Side-chain requirements for a minibinder against a sigma-70 family sigma factor

The target is a sigma-70 family sigma factor from Actinomycetes, or possibly one domain of it; such proteins direct bacterial RNA polymerase to promoters. The site is a mostly helical surface rich in positively charged side chains, with a valine and small polar residues among them.

The target sequence is: MGDDHDRFSELYAACYPDVLRFAARRTDADQARDVAAETFLIAWRRFADVPGEAERLPWLYGVARNVPANQLRGERRRERLGAQIRSARRETPAPDHAGGVAASLDVRAALDRLSDRDREVLQLVAWEGLDVAAAAMVVGCSPRTLAVRLHRARKRLEKALADEGPGIRPQSFEMRGAQS

The starting design is a 67-residue minibinder: MTREEIRKLAEEAIEKLKSGEAKNWDEVLEEVEDELDDDELDDFYEASIEIDKRYGGFIEENYILNQ

Predicted starting complex, target first:
Amino acid sequence: MGDDHDRFSELYAACYPDVLRFAARRTDADQARDVAAETFLIAWRRFADVPGEAERLPWLYGVARNVPANQLRGERRRERLGAQIRSARRETPAPDHAGGVAASLDVRAALDRLSDRDREVLQLVAWEGLDVAAAAMVVGCSPRTLAVRLHRARKRLEKALADEGPGIRPQSFEMRGAQS
Amino acid sequence: MTREEIRKLAEEAIEKLKSGEAKNWDEVLEEVEDELDDDELDDFYEASIEIDKRYGGFIEENYILNQ
């Protein structure tokens, strides 16, 4: 009992920033804090199920991805209703930055056009840096199925980038020239 | 679609690859992805991988799965 408390405290200290970042990439800051808090509440209640050090972070991401399904649905519903009520108010435009940021925004737009499931596997690999086995643990499928899902998601992302126009992958962009 | 129906689709897909009717698994997947929802697609992938193993496993599946 006391040993579990010490081990949980170590888990929380080691992994909380990553779980918060995972949530913040997928929702707003207030919701991200709520998702992270709920994730660790679940981890405490299920502490016997938390795997060893190599797998604990993917396990926590798996918990986090499921936590606010109802909260995200409710928040999206409230935001849609709020947008209708706020029709007389200002909508916030996206910020614009350096040319590298513009290229990132083109990829972001293409990602937003993908299905939720395709975007999720791409994000796990690209943003969280997970390998196929860890990403499979997060989403709850076999590593071989995850590898296929990732391959297909990449193909669909490439198609979405091509539909955005030739500027997504210009020769001048790779040269790092002033024209990019 | 039932799992049994999806398994039959996976068997047909593997047959297309073995016969040369499809050049690679991506060609098969493009046709199937238009017809199945997300849950059905996961079932199709699992079935296809399992069936391919029964025929000795293929370089193309290892190539895809090694990504």

All structures and outcomes described here come from computational prediction and assessment of the interface, and none is measured.

In the starting model, the binder's second and third helices present Asp26, Glu33, Asp38 and Asp42 to the target's basic residues, while binder Trp25, Tyr45 and Ile64 gather around target Val148. Each round makes one edit to the best design so far.

The first round changes binder tyrosine 63 to phenylalanine, at a fourth-helix position with no steady target contact. The variant is predicted to fall far short of the starting design. It cannot be placed confidently on the target, so contacts do not explain the cost of removing the hydroxyl.

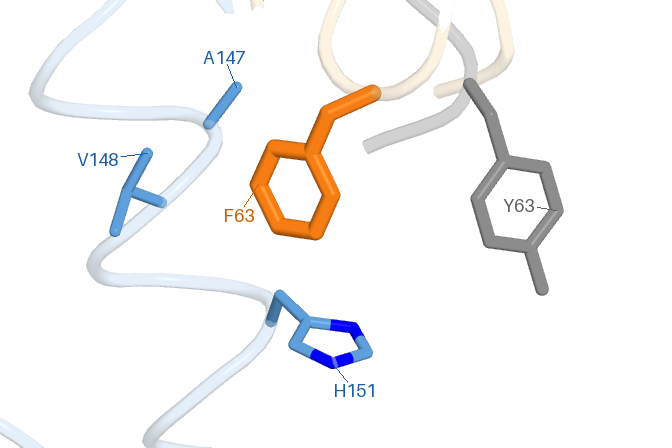
Binder tyrosine 63 (old side chain, gray) to phenylalanine (new, orange), with target Ala147, Val148 and His151 (blue). These views use one predicted model apiece and draw its polar contacts as dashes; some don't hold up in repeat predictions, and the text doesn't count them.

Round two changes aspartate 38 to proline in the binder's third helix, where the aspartate rests against target Arg117 in a salt bridge. The prediction is far worse than for the starting design, and no reliable pose emerges. Proline removes the charge and also constrains the backbone, and either could be responsible.

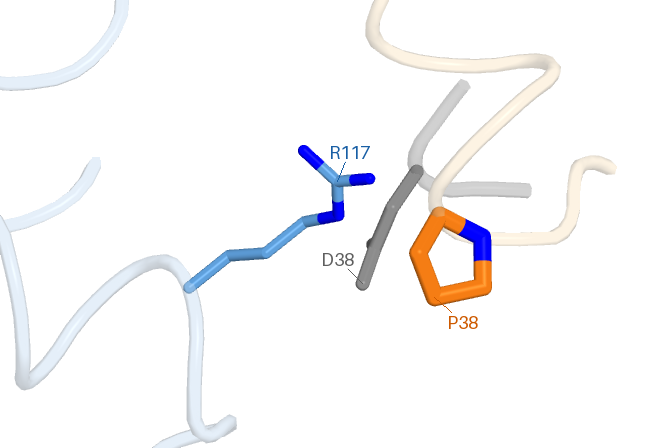
Binder aspartate 38 to proline, with target Arg117.

Round three changes binder isoleucine 64 to alanine, shortening a fourth-helix side chain that lies against target Val148. The computed verdict is detrimental. Alanine makes no lasting contact, and binder Asp26 loses its hydrogen bond to target His151, suggesting that nonpolar bulk here helps seat the binder.

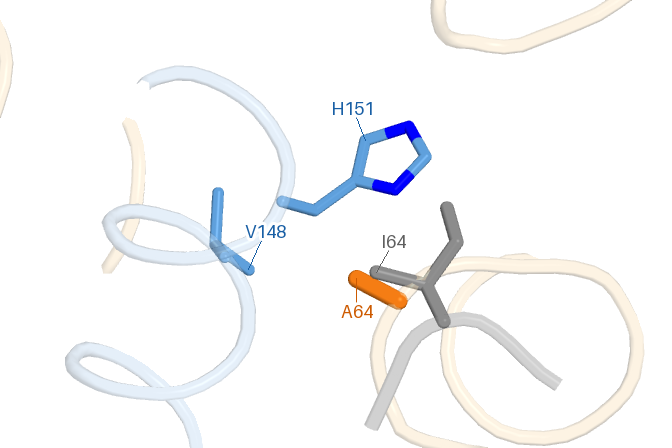
Binder isoleucine 64 to alanine, with target Val148 and His151.

In the same binder helix, round four changes glutamate 61 to phenylalanine. The glutamate has no consistent partner on the target. The computed outcome is strongly negative for binding, and the pose becomes uncertain. No lost contact accounts for this, although replacing a charge with an aromatic ring might disturb the binder itself.

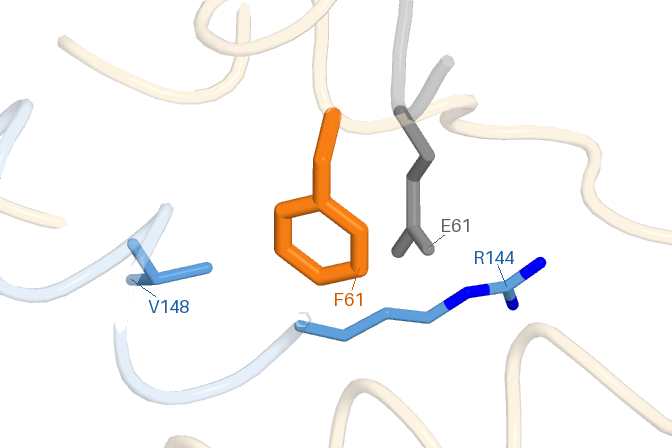
Binder glutamate 61 to phenylalanine, with target Arg144 and Val148.

Round five changes glutamate 46 to leucine in the binder's third helix. The glutamate hydrogen-bonds to target Ser142 and Thr145 and packs against the latter. The variant is predicted to underperform the starting design and has no dependable pose. A leucine side chain cannot accept hydrogen bonds from these hydroxyls, which probably removes an anchor.

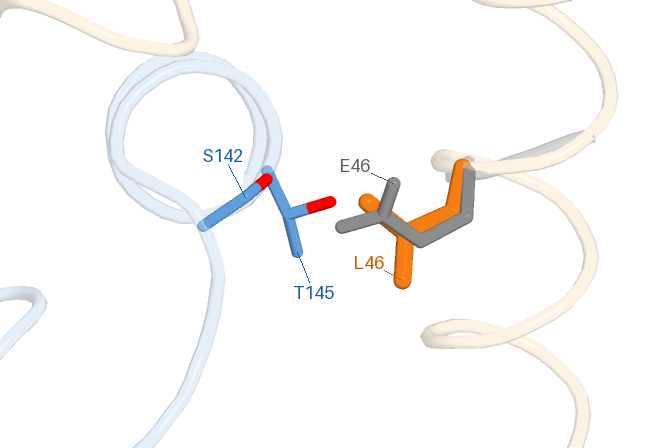
Binder glutamate 46 to leucine, overlaid on the earlier design's pose, with target Ser142 and Thr145.

Round six changes glutamate 30 to aspartate in the binder's second helix, where the glutamate only grazes target Arg152. The prediction is better than for the starting design, and the edit is carried forward. Asp30 forms a salt bridge with that arginine, and binder Asp26 gains packing against target Lys155. The shorter side chain seems to place the same charge more suitably.

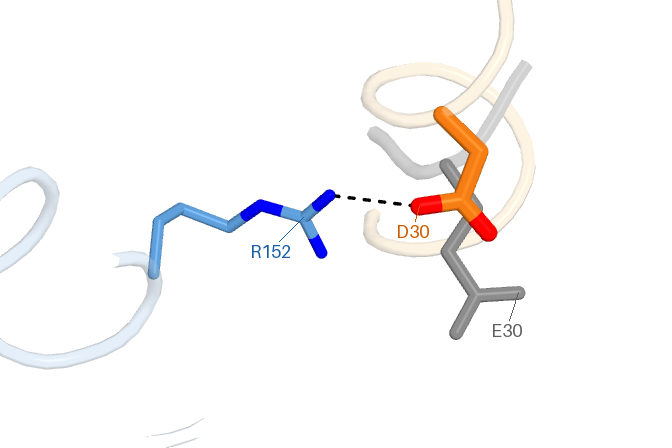
Binder glutamate 30 to aspartate, with target Arg152.

On this new background, round seven again changes binder tyrosine 63 to phenylalanine. The tyrosine now leans on target His151. The edit is predicted to be detrimental. Phenylalanine holds no steady contact, and binder Trp25 comes away from target Val148, so the hydroxyl may help position the ring and its surroundings.

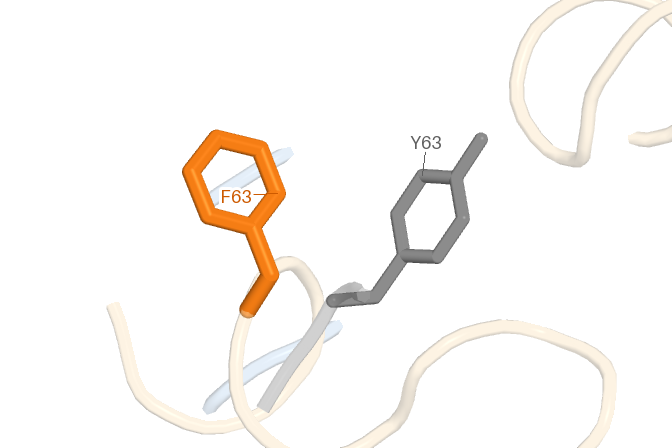
Binder tyrosine 63 to phenylalanine, with the old binder overlaid on the new pose and no target residue near enough to draw.

Round eight changes asparagine 24 to glutamate, at a binder loop position that does not steadily engage the target. The computed outcome is about flat for binding, and the edit is not kept. Glutamate finds no partner either, which suggests that extra negative charge does little unless it reaches a basic residue.

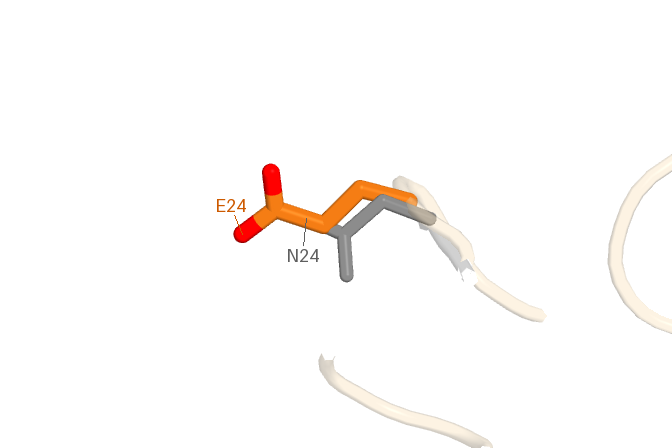
Binder asparagine 24 to glutamate, with no target residue near enough to draw.

Round nine returns to binder glutamate 46 to leucine, removing the hydrogen bonds to target Ser142 and Thr145. The variant is predicted to underperform the best design so far by a wide margin. Leucine settles against target Arg144 and the pose shifts. Binder Asp30 and Asp39 gain salt bridges to target Lys155 and Arg117, respectively, and binder Glu33 packs against target Arg156. However, binder Trp25 leaves target Val148, and binder Asp26 and Leu29 lose their hold on target Arg152. The glutamate's hydrogen bonds therefore appear to keep the wider interface aligned.

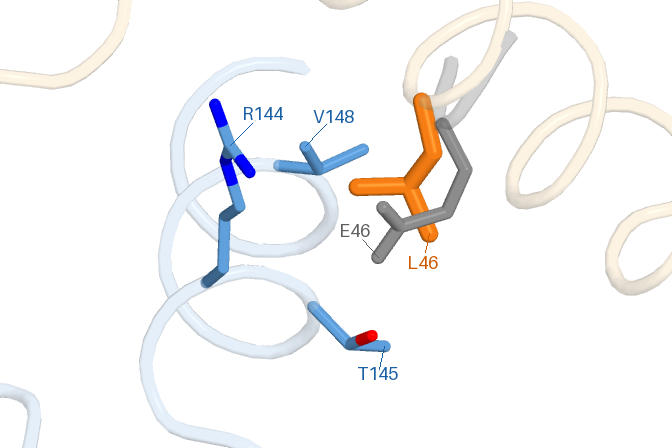
Binder glutamate 46 to leucine, with the old binder overlaid on the new pose beside target Arg144, Thr145 and Val148.

Round ten changes binder aspartate 38 to glycine, removing a side chain that packs against target Arg117. The prediction is roughly equivalent to the best design so far, and aspartate stays. Glycine hydrogen-bonds to the same arginine through its backbone. Since the side chain seems dispensable, the earlier proline penalty more likely arose in the backbone.

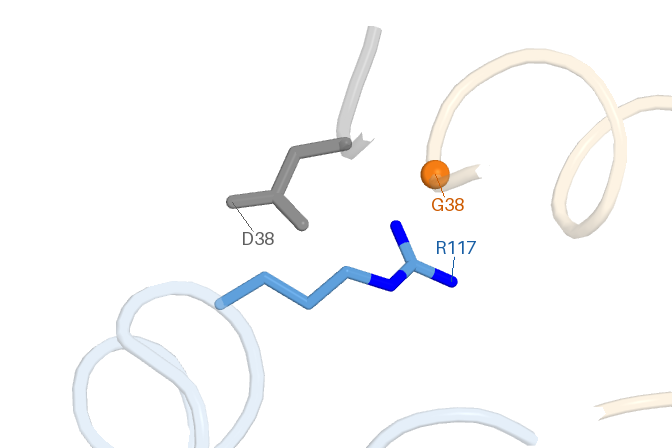
Binder aspartate 38 to glycine, with target Arg117.

Round eleven changes isoleucine 49 to glutamine in the binder's third helix, where isoleucine touches target Arg144. The modelled verdict is detrimental. Glutamine hydrogen-bonds to target Ser142 and Thr145 and packs against Arg144 and Thr145, but binder Trp25, Asp26 and Ile64 lose their packing against target Val148, Lys155 and Arg144, respectively. The new polar bonds apparently do not repay those losses.

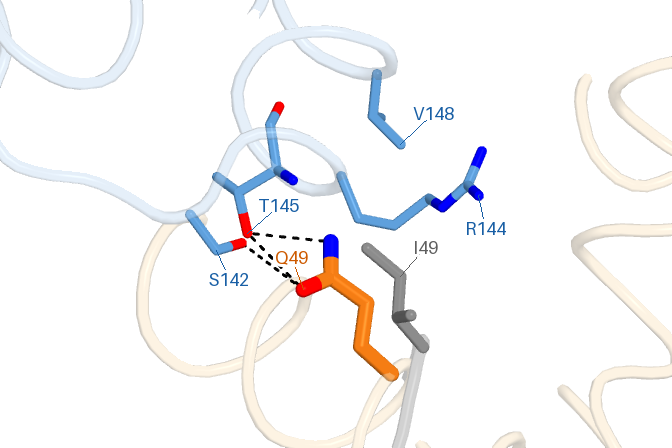
Binder isoleucine 49 to glutamine, with target Ser142, Arg144, Thr145 and Val148.

Round twelve changes glutamine 67 to asparagine at the binder's C terminus, which rests on target His151. The computed outcome is negative for binding. Asparagine only brushes target Ala147 and Arg154, perhaps because it is too short to maintain the original packing.

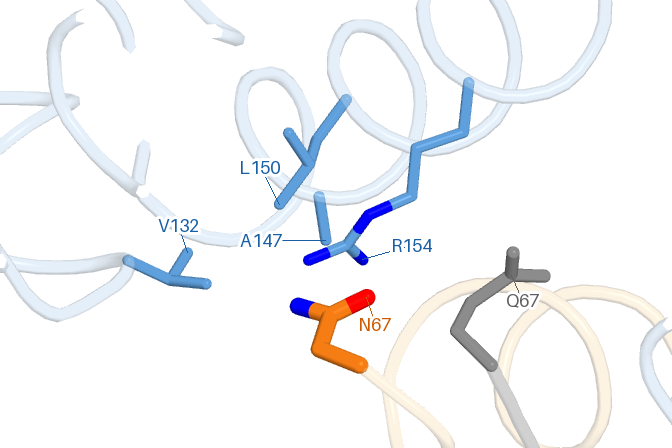
Binder glutamine 67 to asparagine, with the old binder overlaid on the new pose beside target Val132, Ala147, Leu150 and Arg154.

Round thirteen changes glutamate 60 to proline in the binder's fourth helix, where the glutamate makes glancing contact with target Arg144. The variant is predicted to underperform the best design so far. Proline has no stable contact, and although binder Tyr63 gains a hydrogen bond to target His151, binder Trp25 loses target Val148. Distortion of the helix is a plausible cause.

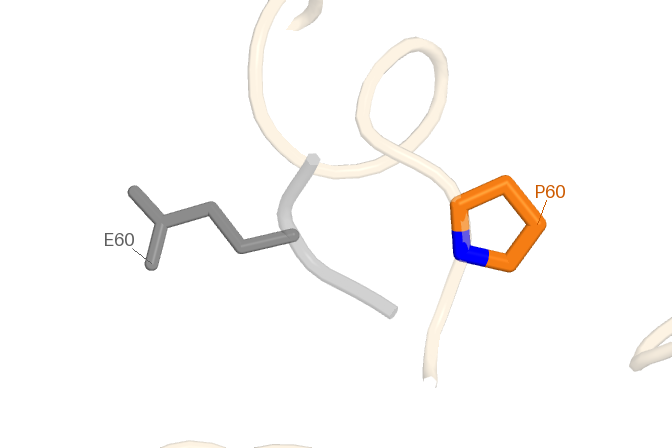
Binder glutamate 60 to proline, with the old binder overlaid on the new pose and no target residue near enough to draw.

Round fourteen changes glutamate 33 to aspartate in the binder's second helix, where the glutamate forms salt bridges with target Arg152 and Arg156. The prediction is far worse than for the best design so far. Aspartate keeps those bridges, and binder Asp26 loses its packing against target Lys155, which hardly explains so large a penalty. The shorter acid may reach the arginines only with poorer geometry.

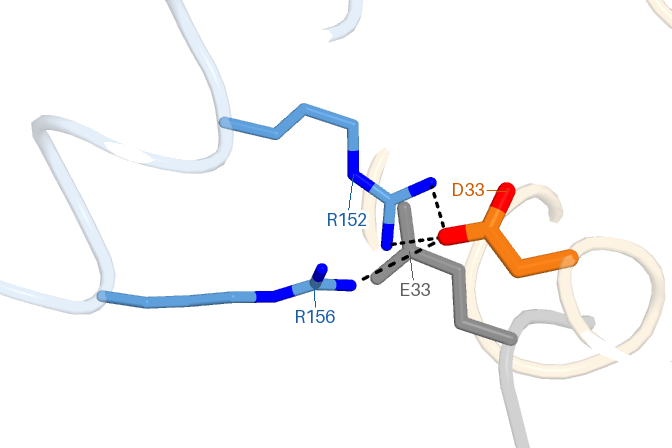
Binder glutamate 33 to aspartate, with target Arg152 and Arg156.

Round fifteen changes binder isoleucine 49 to phenylalanine, enlarging the side chain that meets target Arg144. The computed verdict is beneficial, and the edit is carried forward alongside binder Asp30. The ring spans target Arg144, Thr145 and Val148, although binder Ile64 gives up contact with target Ala147. Compared with glutamine, this suggests that the patch favors broad nonpolar coverage over additional hydrogen bonds.

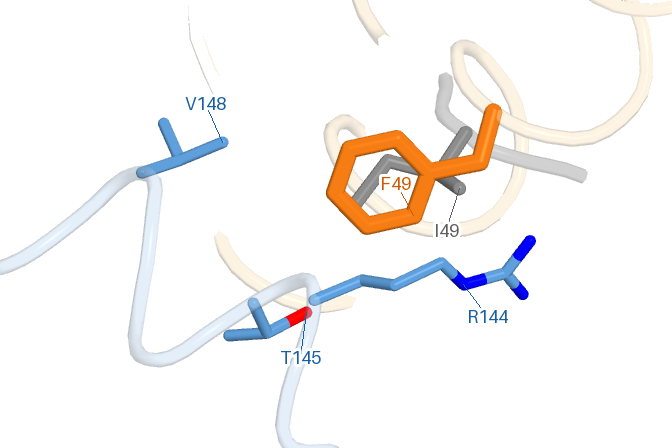
Binder isoleucine 49 to phenylalanine, with target Arg144, Thr145 and Val148.

Round sixteen changes binder tyrosine 63 to phenylalanine in this updated design, where the tyrosine still lies against target His151. The computed outcome is negative for binding. The new ring touches target Val148 and His151, but binder Asp26 and Phe49 lose packing against target Lys155 and Thr145, respectively. The hydroxyl seems to matter on every background tried, possibly indirectly.

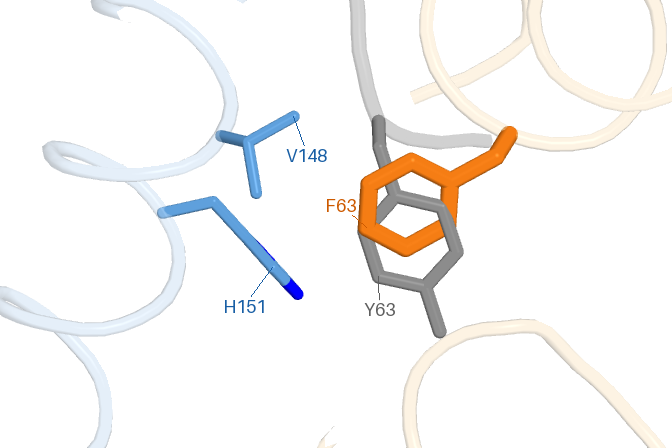
Binder tyrosine 63 to phenylalanine, with target Val148 and His151.

Round seventeen changes binder isoleucine 64 to proline, at a position now packed against target Arg144. The variant is predicted to underperform the best design so far. Like alanine, proline makes no steady contact, so lost packing is the likely shared cause, perhaps compounded here by strain in the helix.

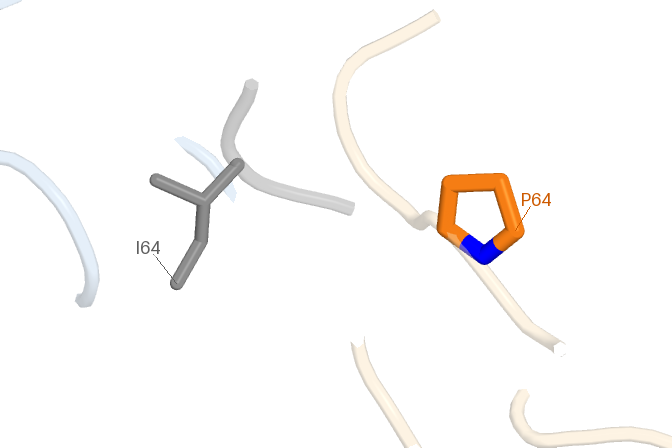
Binder isoleucine 64 to proline, with the old binder overlaid on the new pose and no target residue near enough to draw.

The best design overall combines glutamate 30 to aspartate with isoleucine 49 to phenylalanine. It is predicted to be far better than the start, and its interface is modelled with confidence.

Its sequence is: MTREEIRKLAEEAIEKLKSGEAKNWDEVLDEVEDELDDDELDDFYEASFEIDKRYGGFIEENYILNQ

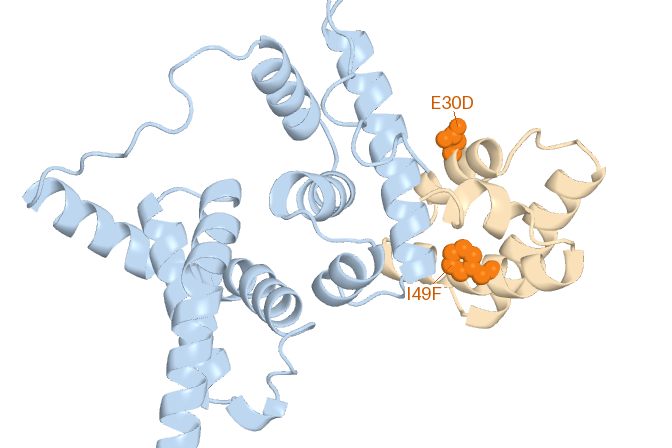
The final complex, with the target pale blue, the binder pale orange and the changed binder side chains, Asp30 and Phe49, as orange spheres.

Against this target, the predictions favor precisely placed acids around a nonpolar center. Binder Asp26, Asp30 and Glu33 meet the cluster of target Arg152, Lys155 and Arg156, with the shorter acid preferred at position 30 and the longer at 33. Binder Asp42 pairs with target Arg117 and Arg149, and binder Glu46 accepts hydrogen bonds from target Ser142 and Thr145. Binder Trp25, Tyr45 and Phe49 cover target Val148, supported nearby by binder Tyr63, Ile64 and Gln67. The roles of binder Trp25, Asp26, Asp42 and Tyr45 rest on modelled contacts alone, since none is edited.

In the binder, the predictions disfavor proline at the helical positions tried, leucine at 46, glutamine at 49, phenylalanine at 61, removal of the hydroxyl at 63, and smaller side chains at 64 or 67. They generally favor a new contact only when the surrounding packing and polar anchors stay largely in place.